The target was a RelE/ParE family toxin of a type II toxin-antitoxin system from Flavobacteriales.

Target sequence: MFEINILLRAELEVDEIAEYYESLSNGLGTKFFNEYQKYVDTLNTFPFFEEKYNIVRTLSLKKFPYTIHFTVDEINKIVTVYAVTSNYQNPNTTRIKL

Starting minibinder: DDEDDEDEEDEADRENFQFVQHLRRRLARLQRENERGEISDEEIIRILRRALRLLKLIARRSGNPKIRRIARKVQRMLRRVERRIQ

Predicted complex (target, then binder):
């Protein structure tokens, strides 16, 4: 089991996305958050997704065009979520620098 | 008066409230960090303003008075910090 640490920046990105969807339709922001949380929760037991750049791994949501960026510290059993970004943005602008 | 569609409104209302409670718990954590000097007054004001916009949007559309009360509490938190930097 892995401890999940979500950086404040990533939490705020989620809020901004939820606000955007909620402005489009009642309850849609909540649906986005629930999907996001479901995928984050899977990292507690199975964080071993492919490293896409440097040591950063990604996990894309199914129902919304957004991707979770995270790292795994296997020794200390810690997953760190760094960002949640739109799939339609340029990778050069969405990739985090550690 | 909402006696006709309780089951559908109850589920949506429950989901909205769970999300709002998530926001409230995070804001309480950040308030403690601010009190310890771990985040600045300027930064927590930005965070509270964003959270308040989202809370007001959810509260207005759901009509849930519990969510509205949480939004008012967050607004009081924001005003308290704003007064500190005046």
């Amino acid at each position: 089991m892995f401890e999940i640490n979500i950086l404040l920046r990533a939490e705020l990105e989620v809020d901004e996305i939820a606000e955007y969807y909620e402005s489009l339709s009642n309850g849609l922001g909540t649906k986005f958050f629930n999907e996001y949380q479901k995928y984050v929760d899977t990292l507690n037991t199975f964080p071993f997704f492919e490293e896409k750049y440097n040591i950063v791994r990604t996990l894309s949501l199914k129902k919304f065009p957004y991707t979770i960026h995270f790292t795994v510290d296997e020794i200390n059993k810690i997953v760190t979520v760094y960002a949640v970004t739109s799939n339609y943005q340029n990778p050069n602008t969405t990739r985090i620098k550690l | 008066d909402d006696e006709d569609d309780e089951d559908e409104e109850d589920e949506a209302d429950r989901e909205n409230f769970q999300f709002v409670q998530h926001l409230r718990r995070r804001l309480a954590r950040l308030q403690r960090e601010n009190e310890r000097g771990e985040i600045s007054d300027e930064e927590i004001i930005r965070i509270l303003r964003r959270a308040l916009r989202l809370l007001k949007l959810i509260a207005r559309r759901s009509g849930n008075p519990k969510i509205r009360r949480i939004a008012r509490k967050v607004q009081r938190m924001l005003r308290r910090v704003e007064r500190r930097i005046q």

The structures and the effects of every sequence change were computed, not measured.

For trial 1, consider Arg26Ser, Arg53Ala and Leu54Tyr together. Relative to the starting design, which served as the reference, predicted affinity was far lower. The binder's Arg26 had formed a salt bridge with target Asp15 and a hydrogen bond to the backbone of target Glu11. Its Arg53 had paired with target Glu19, and its Leu54 had rested on target Ala18 and Glu19. The variant could not be placed reliably. Removing two positive charges opposite an acidic helix plausibly hurt, but so might the bulkier tyrosine.

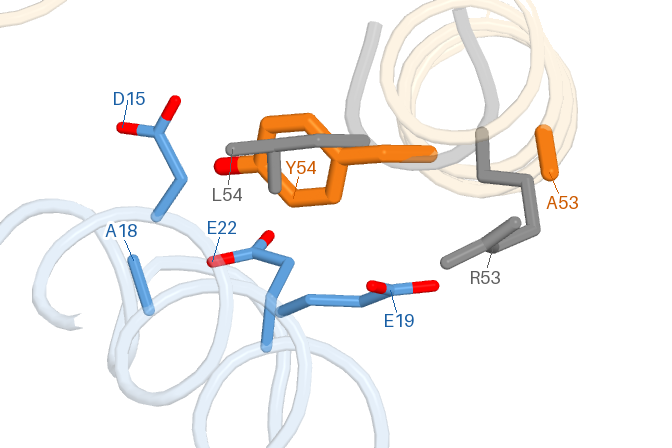
Leu54Tyr and Arg53Ala laid onto the earlier pose, with old side chains gray, new ones orange, and target Asp15, Ala18, Glu19 and Glu22 blue. The close-ups each come from a single predicted structure, whose polar contacts are dashed; a bond that most other predictions lack is treated as absent in the text.

With Arg80Glu in place in trial 2, the binder was predicted to outbind the reference. Position 80, in the binder's third helix, had no steady contact with the target as either residue, so the contacts don't explain the gain. This variant became the reference.

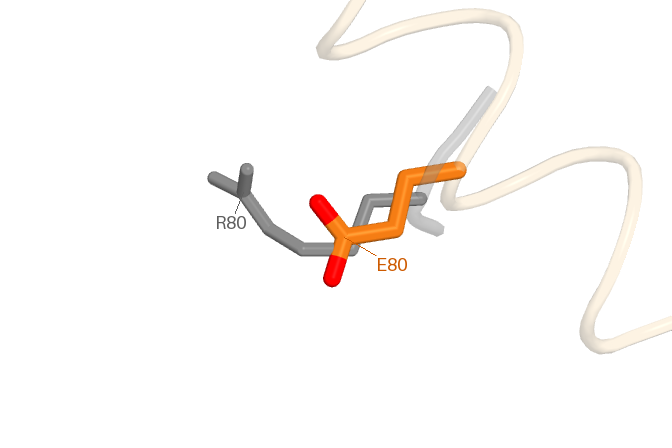
Arg80Glu, with no target residue near enough to be drawn.

When Arg50Ser went into the binder's second helix in trial 3, predicted affinity fell. The arginine had only grazed target Leu12 and Glu19, and the serine was similarly marginal against target Leu12, Asp15 and Glu16. Nearby, target Leu8 lost binder Leu30 and picked up binder Glu43 and Ile47. These small rearrangements offered no clear cause, and the mutation was dropped.

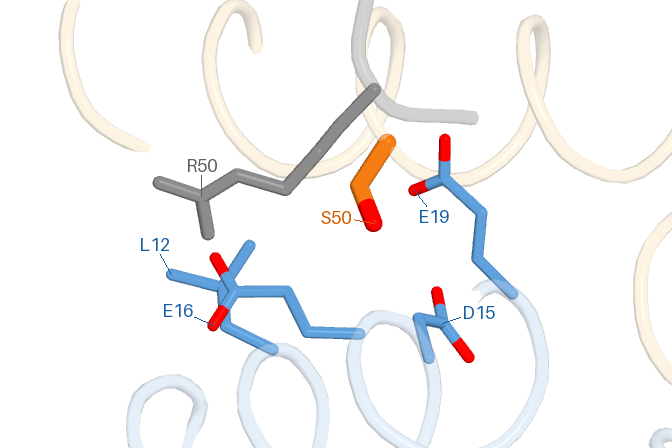
Arg50Ser with target Leu12, Asp15, Glu16 and Glu19.

In trial 4 the binder was changed by His22Leu, and what followed was a large impairment of predicted binding. The histidine, in the first helix, had lain against target Phe33, whereas the variant had no dependable pose. Leucine is ordinarily a reasonable neighbour for an aromatic ring, but added hydrophobicity alone was evidently not enough.

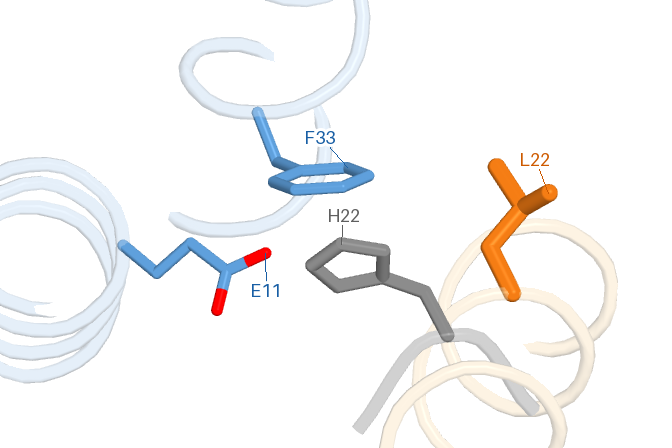
His22Leu with target Glu11 and Phe33.

The Ile58Val variant of trial 5 had a much looser predicted grip than the reference. The isoleucine, in the second helix, had leaned on target Glu22, while the valine only brushed target Thr30. The binder shifted, gaining contacts with target Lys31 and Asn34 but losing the hydrogen bond from its Asn16 to target Thr30 and the packing of its Phe19 on target Ala18. One methyl group may have helped hold this particular pose.

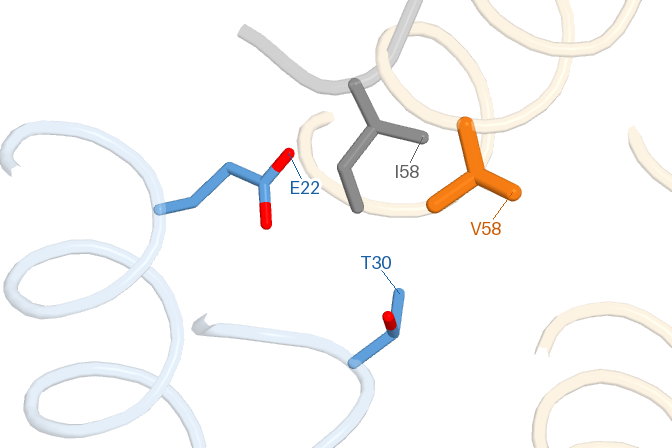
Ile58Val with target Glu22 and Thr30.

Take Arg61Asn, in the second helix, for trial 6. Relative to the reference, predicted affinity was raised. The arginine had made a salt bridge to target Glu22, hydrogen bonded to its backbone and lain against target Asn26. Asparagine kept the latter two contacts, replaced the salt bridge with a hydrogen bond, and added a backbone hydrogen bond with target Asn26.

Elsewhere, binder Arg50 engaged target Leu12 and Glu16, and binder Leu54 reached target Asp15. The shorter amide may have let the helix settle more closely. The new reference carried Arg61Asn and Arg80Glu.

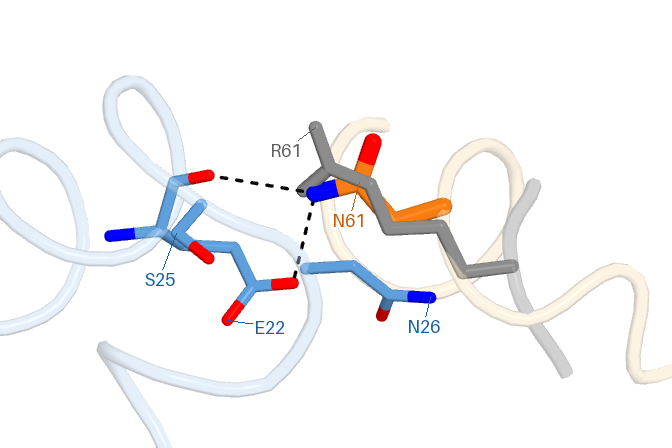
Arg61Asn with target Glu22, Ser25 and Asn26.

With Leu57Arg in trial 7, the binder was predicted to underperform the reference badly. Both side chains lay against target Glu22 and Ser23, and the arginine gained no salt bridge. Binder Arg50 lost its hydrogen bond to the backbone of target Leu12, and binder Asn61 changed how it bonded to target Asn26. This second-helix site seemed to favor nonpolar packing, even beside an acid.

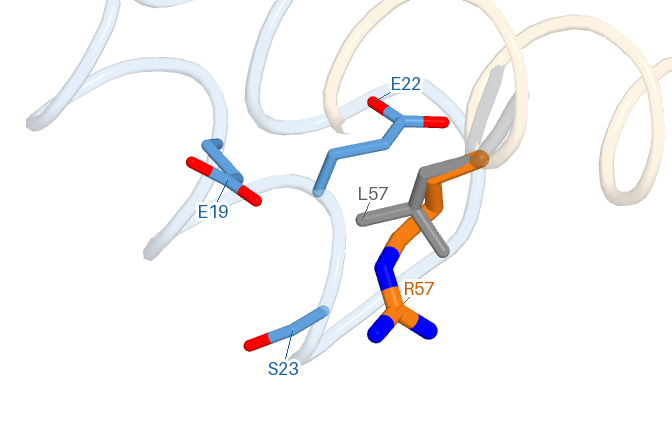
Leu57Arg with target Glu19, Glu22 and Ser23.

When Arg50Ser was put into the updated reference in trial 8, computed affinity fell. Here the arginine had a salt bridge to target Glu16 and a hydrogen bond to the backbone of target Leu12. Serine merely skimmed those residues and target Asp15, and in this pose was probably too short to replace the lost bonds.

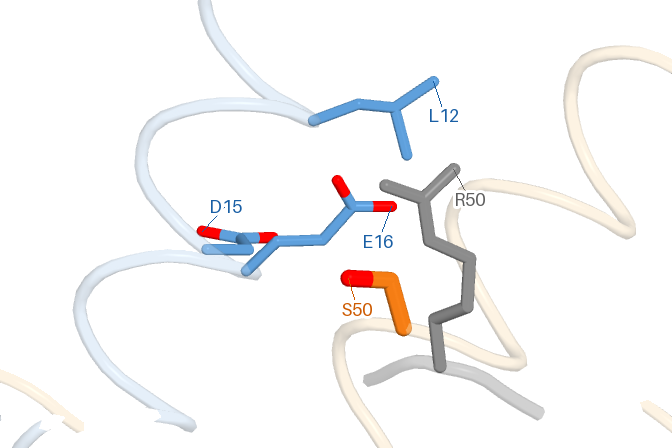
Arg50Ser with target Leu12, Asp15 and Glu16.

Trial 9 changed the binder by Glu15Asp, Ala51Ser and Pro65Lys, one in each helix, with no net effect on predicted binding. The new aspartate hydrogen bonded to target Asn34, the serine just reached target Asp15, and position 65 stayed out of steady contact. Binder Arg26 and Arg50 lost their hydrogen bonds to the target backbone. Gains and losses may have cancelled, and the reference stood.

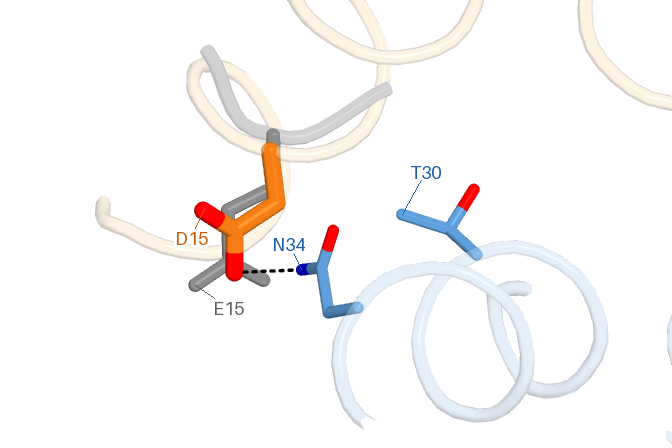
Glu15Asp with target Thr30 and Asn34.

In trial 10, the His22Leu variant of the current reference had a far looser modelled grip. This time the leucine could be seen against target Phe33, the same partner the histidine had, and binder Ile47 gained contact with target Leu8. Nothing in those contacts accounted for so large a loss.

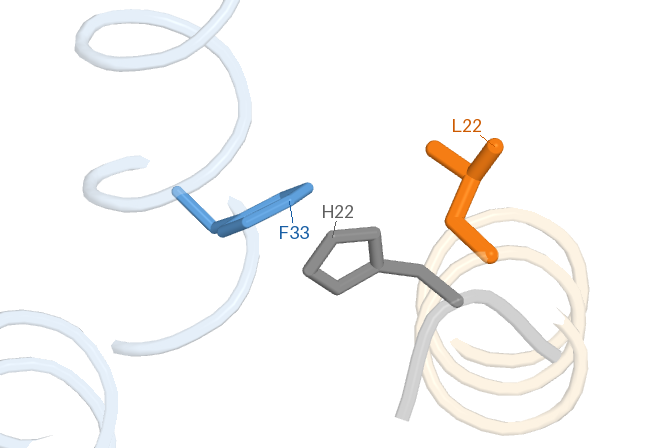
His22Leu with target Phe33.

Consider Ala51Ser alone, in trial 11. Predicted affinity was neither appreciably raised nor lowered. Alanine had made no steady target contact, and serine came only to the edge of target Asp15. As in trial 9, binder Arg26 and Arg50 lost their hydrogen bonds to the target backbone, apparently at little net cost. The reference was unchanged.

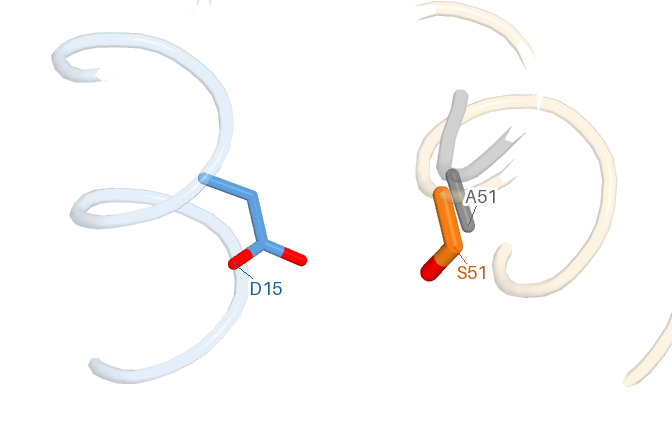
Ala51Ser with target Asp15.

With Glu43Asp in place in trial 12, the binder was expected to underperform the reference. The glutamate, in the second helix, had made glancing contact with target Leu8. Aspartate lost it, although binder Ile47 gained packing there. Since charge was conserved, shorter reach or aspartate's poorer helix propensity could have been responsible.

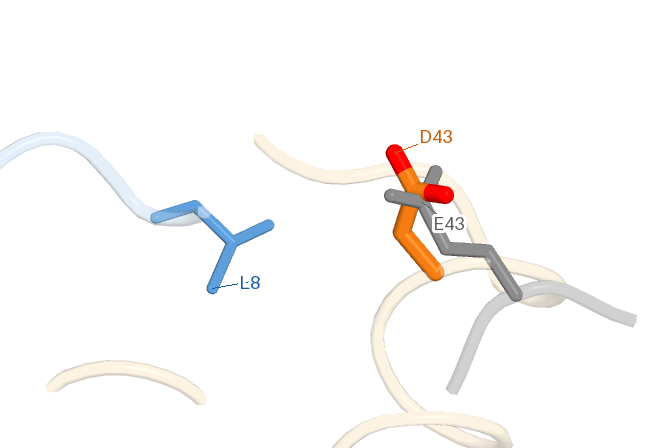
Glu43Asp with target Leu8.

When Ile47Thr was introduced one helical turn along in trial 13, predicted affinity dropped. Both residues sat against target Leu12, so the partner stayed the same while the chemistry changed. Threonine is smaller and carries a hydroxyl, and it probably offered that leucine a poorer hydrophobic surface.

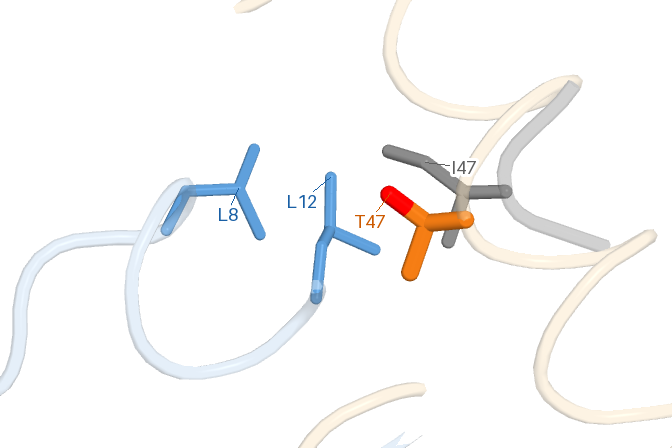
Ile47Thr with target Leu8 and Leu12.

In trial 14 the binder was changed by Glu15Asp alone, and essentially no change in predicted binding followed. The glutamate had been on the fringe of target Thr30 and Asn34, and the aspartate made a hydrogen bond to the latter. An exposed hydrogen bond competes with water, which may be why it bought nothing. The mutation was not kept.

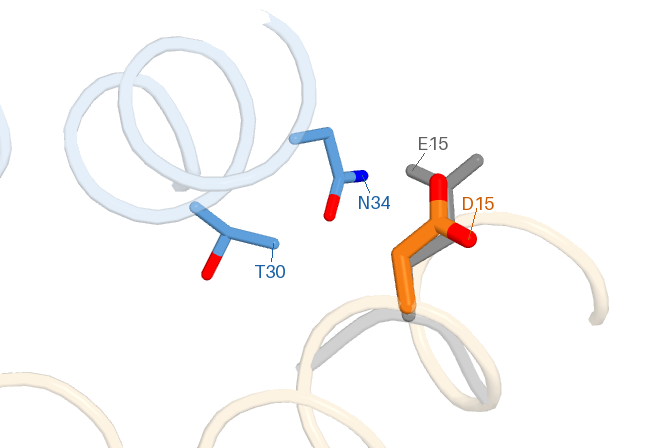
Glu15Asp with target Thr30 and Asn34.

The trial 15 variant, with Asn16Gln, Phe19Arg and Leu23Tyr in the first helix, had a far weaker predicted hold. Binder Asn16 had hydrogen bonded to target Thr30, binder Phe19 had covered target Ala18, Thr30 and Phe33, and binder Leu23 had lightly touched target Asp15. No trustworthy pose emerged afterwards. A charge replacing the ring on that largely nonpolar patch was a natural suspect, but no variant isolated it.

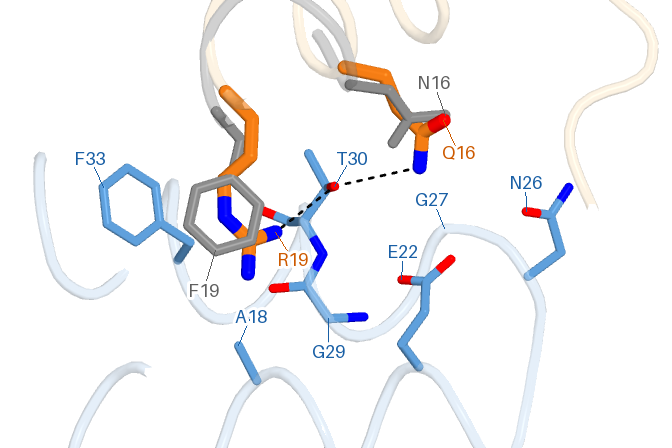
Phe19Arg and Asn16Gln with target Ala18, Glu22, Asn26, Gly27, Gly29, Thr30 and Phe33.

For trial 16, take Glu15Asn, Arg26Phe and Leu54Phe. Relative to the reference, predicted affinity was greatly lowered. In a shifted pose, binder Asn15 hydrogen bonded to target Asn34, and binder Phe54 left target Asp15 and spread onto target Glu22, Gly29 and Thr30. Binder Phe26 lay on target Leu8, Glu11 and Leu12, without the arginine's salt bridges to target Glu11 and Asp15. The new packing may not have repaid the lost charge pairing, though the mutations' effects could not be separated.

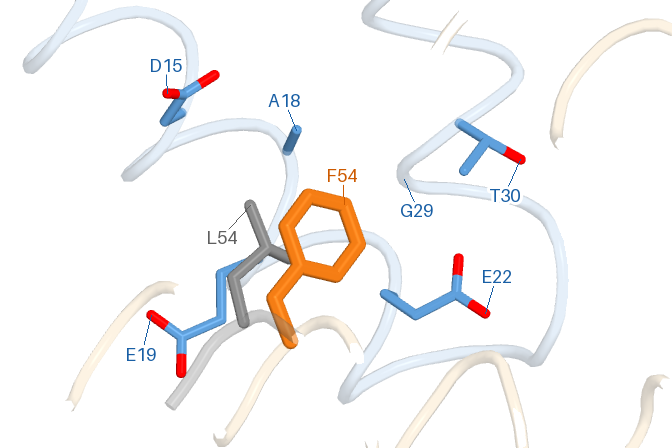
Leu54Phe with target Asp15, Ala18, Glu19, Glu22, Gly29 and Thr30.

With His22Leu, Arg50Ser and Ala51Ser together in trial 17, the binder was predicted to outbind the reference. The pose moved, and binder Leu22 now met target Asn34 and Gln37 as well as Phe33. Binder Ser50 hydrogen bonded to target Asp15, replacing the arginine's bonds to target Leu12 and Glu16, and binder Ser51 made a backbone hydrogen bond with the same aspartate. Binder Arg25 gained a salt bridge to target Asp41 and binder Gln18 reached target Asn34, while binder Phe19 left target Ala18.

Singly, on this same reference, these mutations had been predicted to be very harmful, harmful and neutral, respectively. Together they apparently allowed a seating that none reached alone, perhaps because losing the long arginine let the serines approach target Asp15 while the leucine found a broader surface. All three were carried into the new reference.

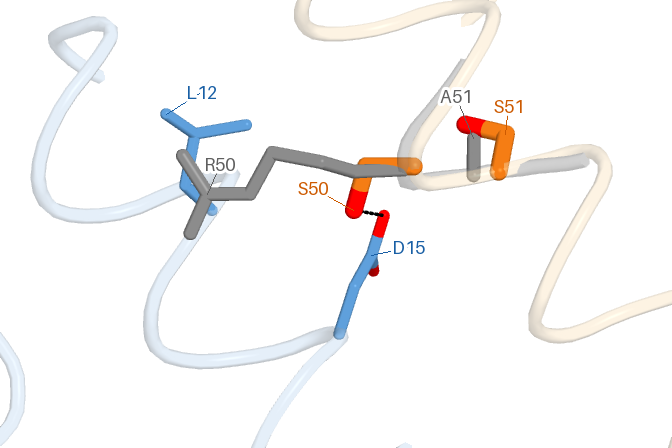
Arg50Ser and Ala51Ser with target Leu12 and Asp15, the old binder laid onto the new pose.

When Ile58Thr went into the binder in trial 18, predicted affinity held. Threonine rested on target Glu22 as isoleucine had. Binder Asn61 gained contacts with that glutamate, while binder Leu54 and Leu57 lost packing on target Asp15 and Glu19, respectively. Valine, of similar size, had been costly in trial 5, so either the hydroxyl or the changed sequence and pose may have made the difference. The reference stayed as it was.

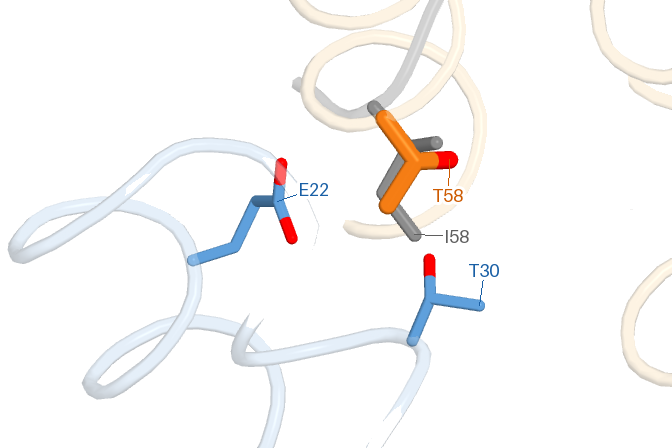
Ile58Thr with target Glu22 and Thr30.

The best design overall came from trial 17. It carried His22Leu, Arg50Ser, Ala51Ser, Arg61Asn and Arg80Glu, had a confidently modelled interface, and was predicted to bind far better than the start.

Final sequence: DDEDDEDEEDEADRENFQFVQLLRRRLARLQRENERGEISDEEIIRILRSSLRLLKLIARNSGNPKIRRIARKVQRMLREVERRIQ

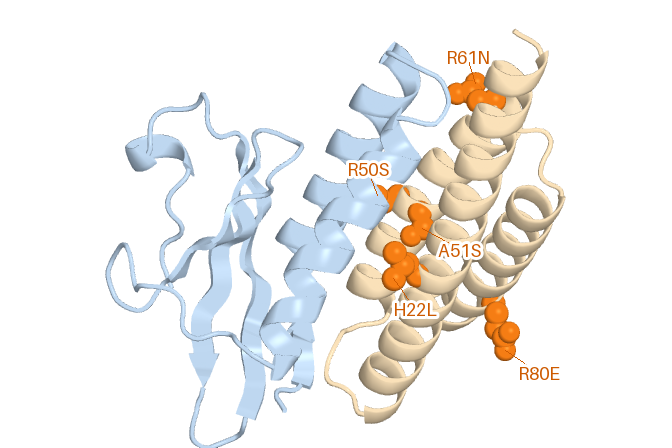
The whole final complex, with the target pale blue, the binder pale orange, and side chains that differ from the start as orange spheres.

For this target, the predictions favored two binder helices combining charge pairing with compact packing. Binder Arg26 and Arg29 paired with target Glu11, Arg26 also with target Asp15, Arg53 with target Glu19, and Arg25 with target Asp41. The binder's hydrophobic Phe19, Leu22 and Leu23 gathered around target Phe33, its Ile47 covered target Leu8, and its Leu54, Leu57 and Ile58 lined the target helix from Asp15 to Glu22. A short amide at binder position 61 suited target Glu22 and Asn26. Serines at binder positions 50 and 51 suited target Asp15, but showed a gain only as a set with Leu22. Binder Glu80 was favored without any steady contact.

The predictions disfavored combinations that removed binder Arg26 or Phe19 or put an aromatic ring at position 54, although none of those changes was tested alone. Before the pose moved in trial 17, they also disfavored arginine at binder position 57, threonine at 47, aspartate at 43 and valine at 58. Positive charge was therefore not favored everywhere along this acidic surface, and the side chain preferred at one position could depend on what changed with it.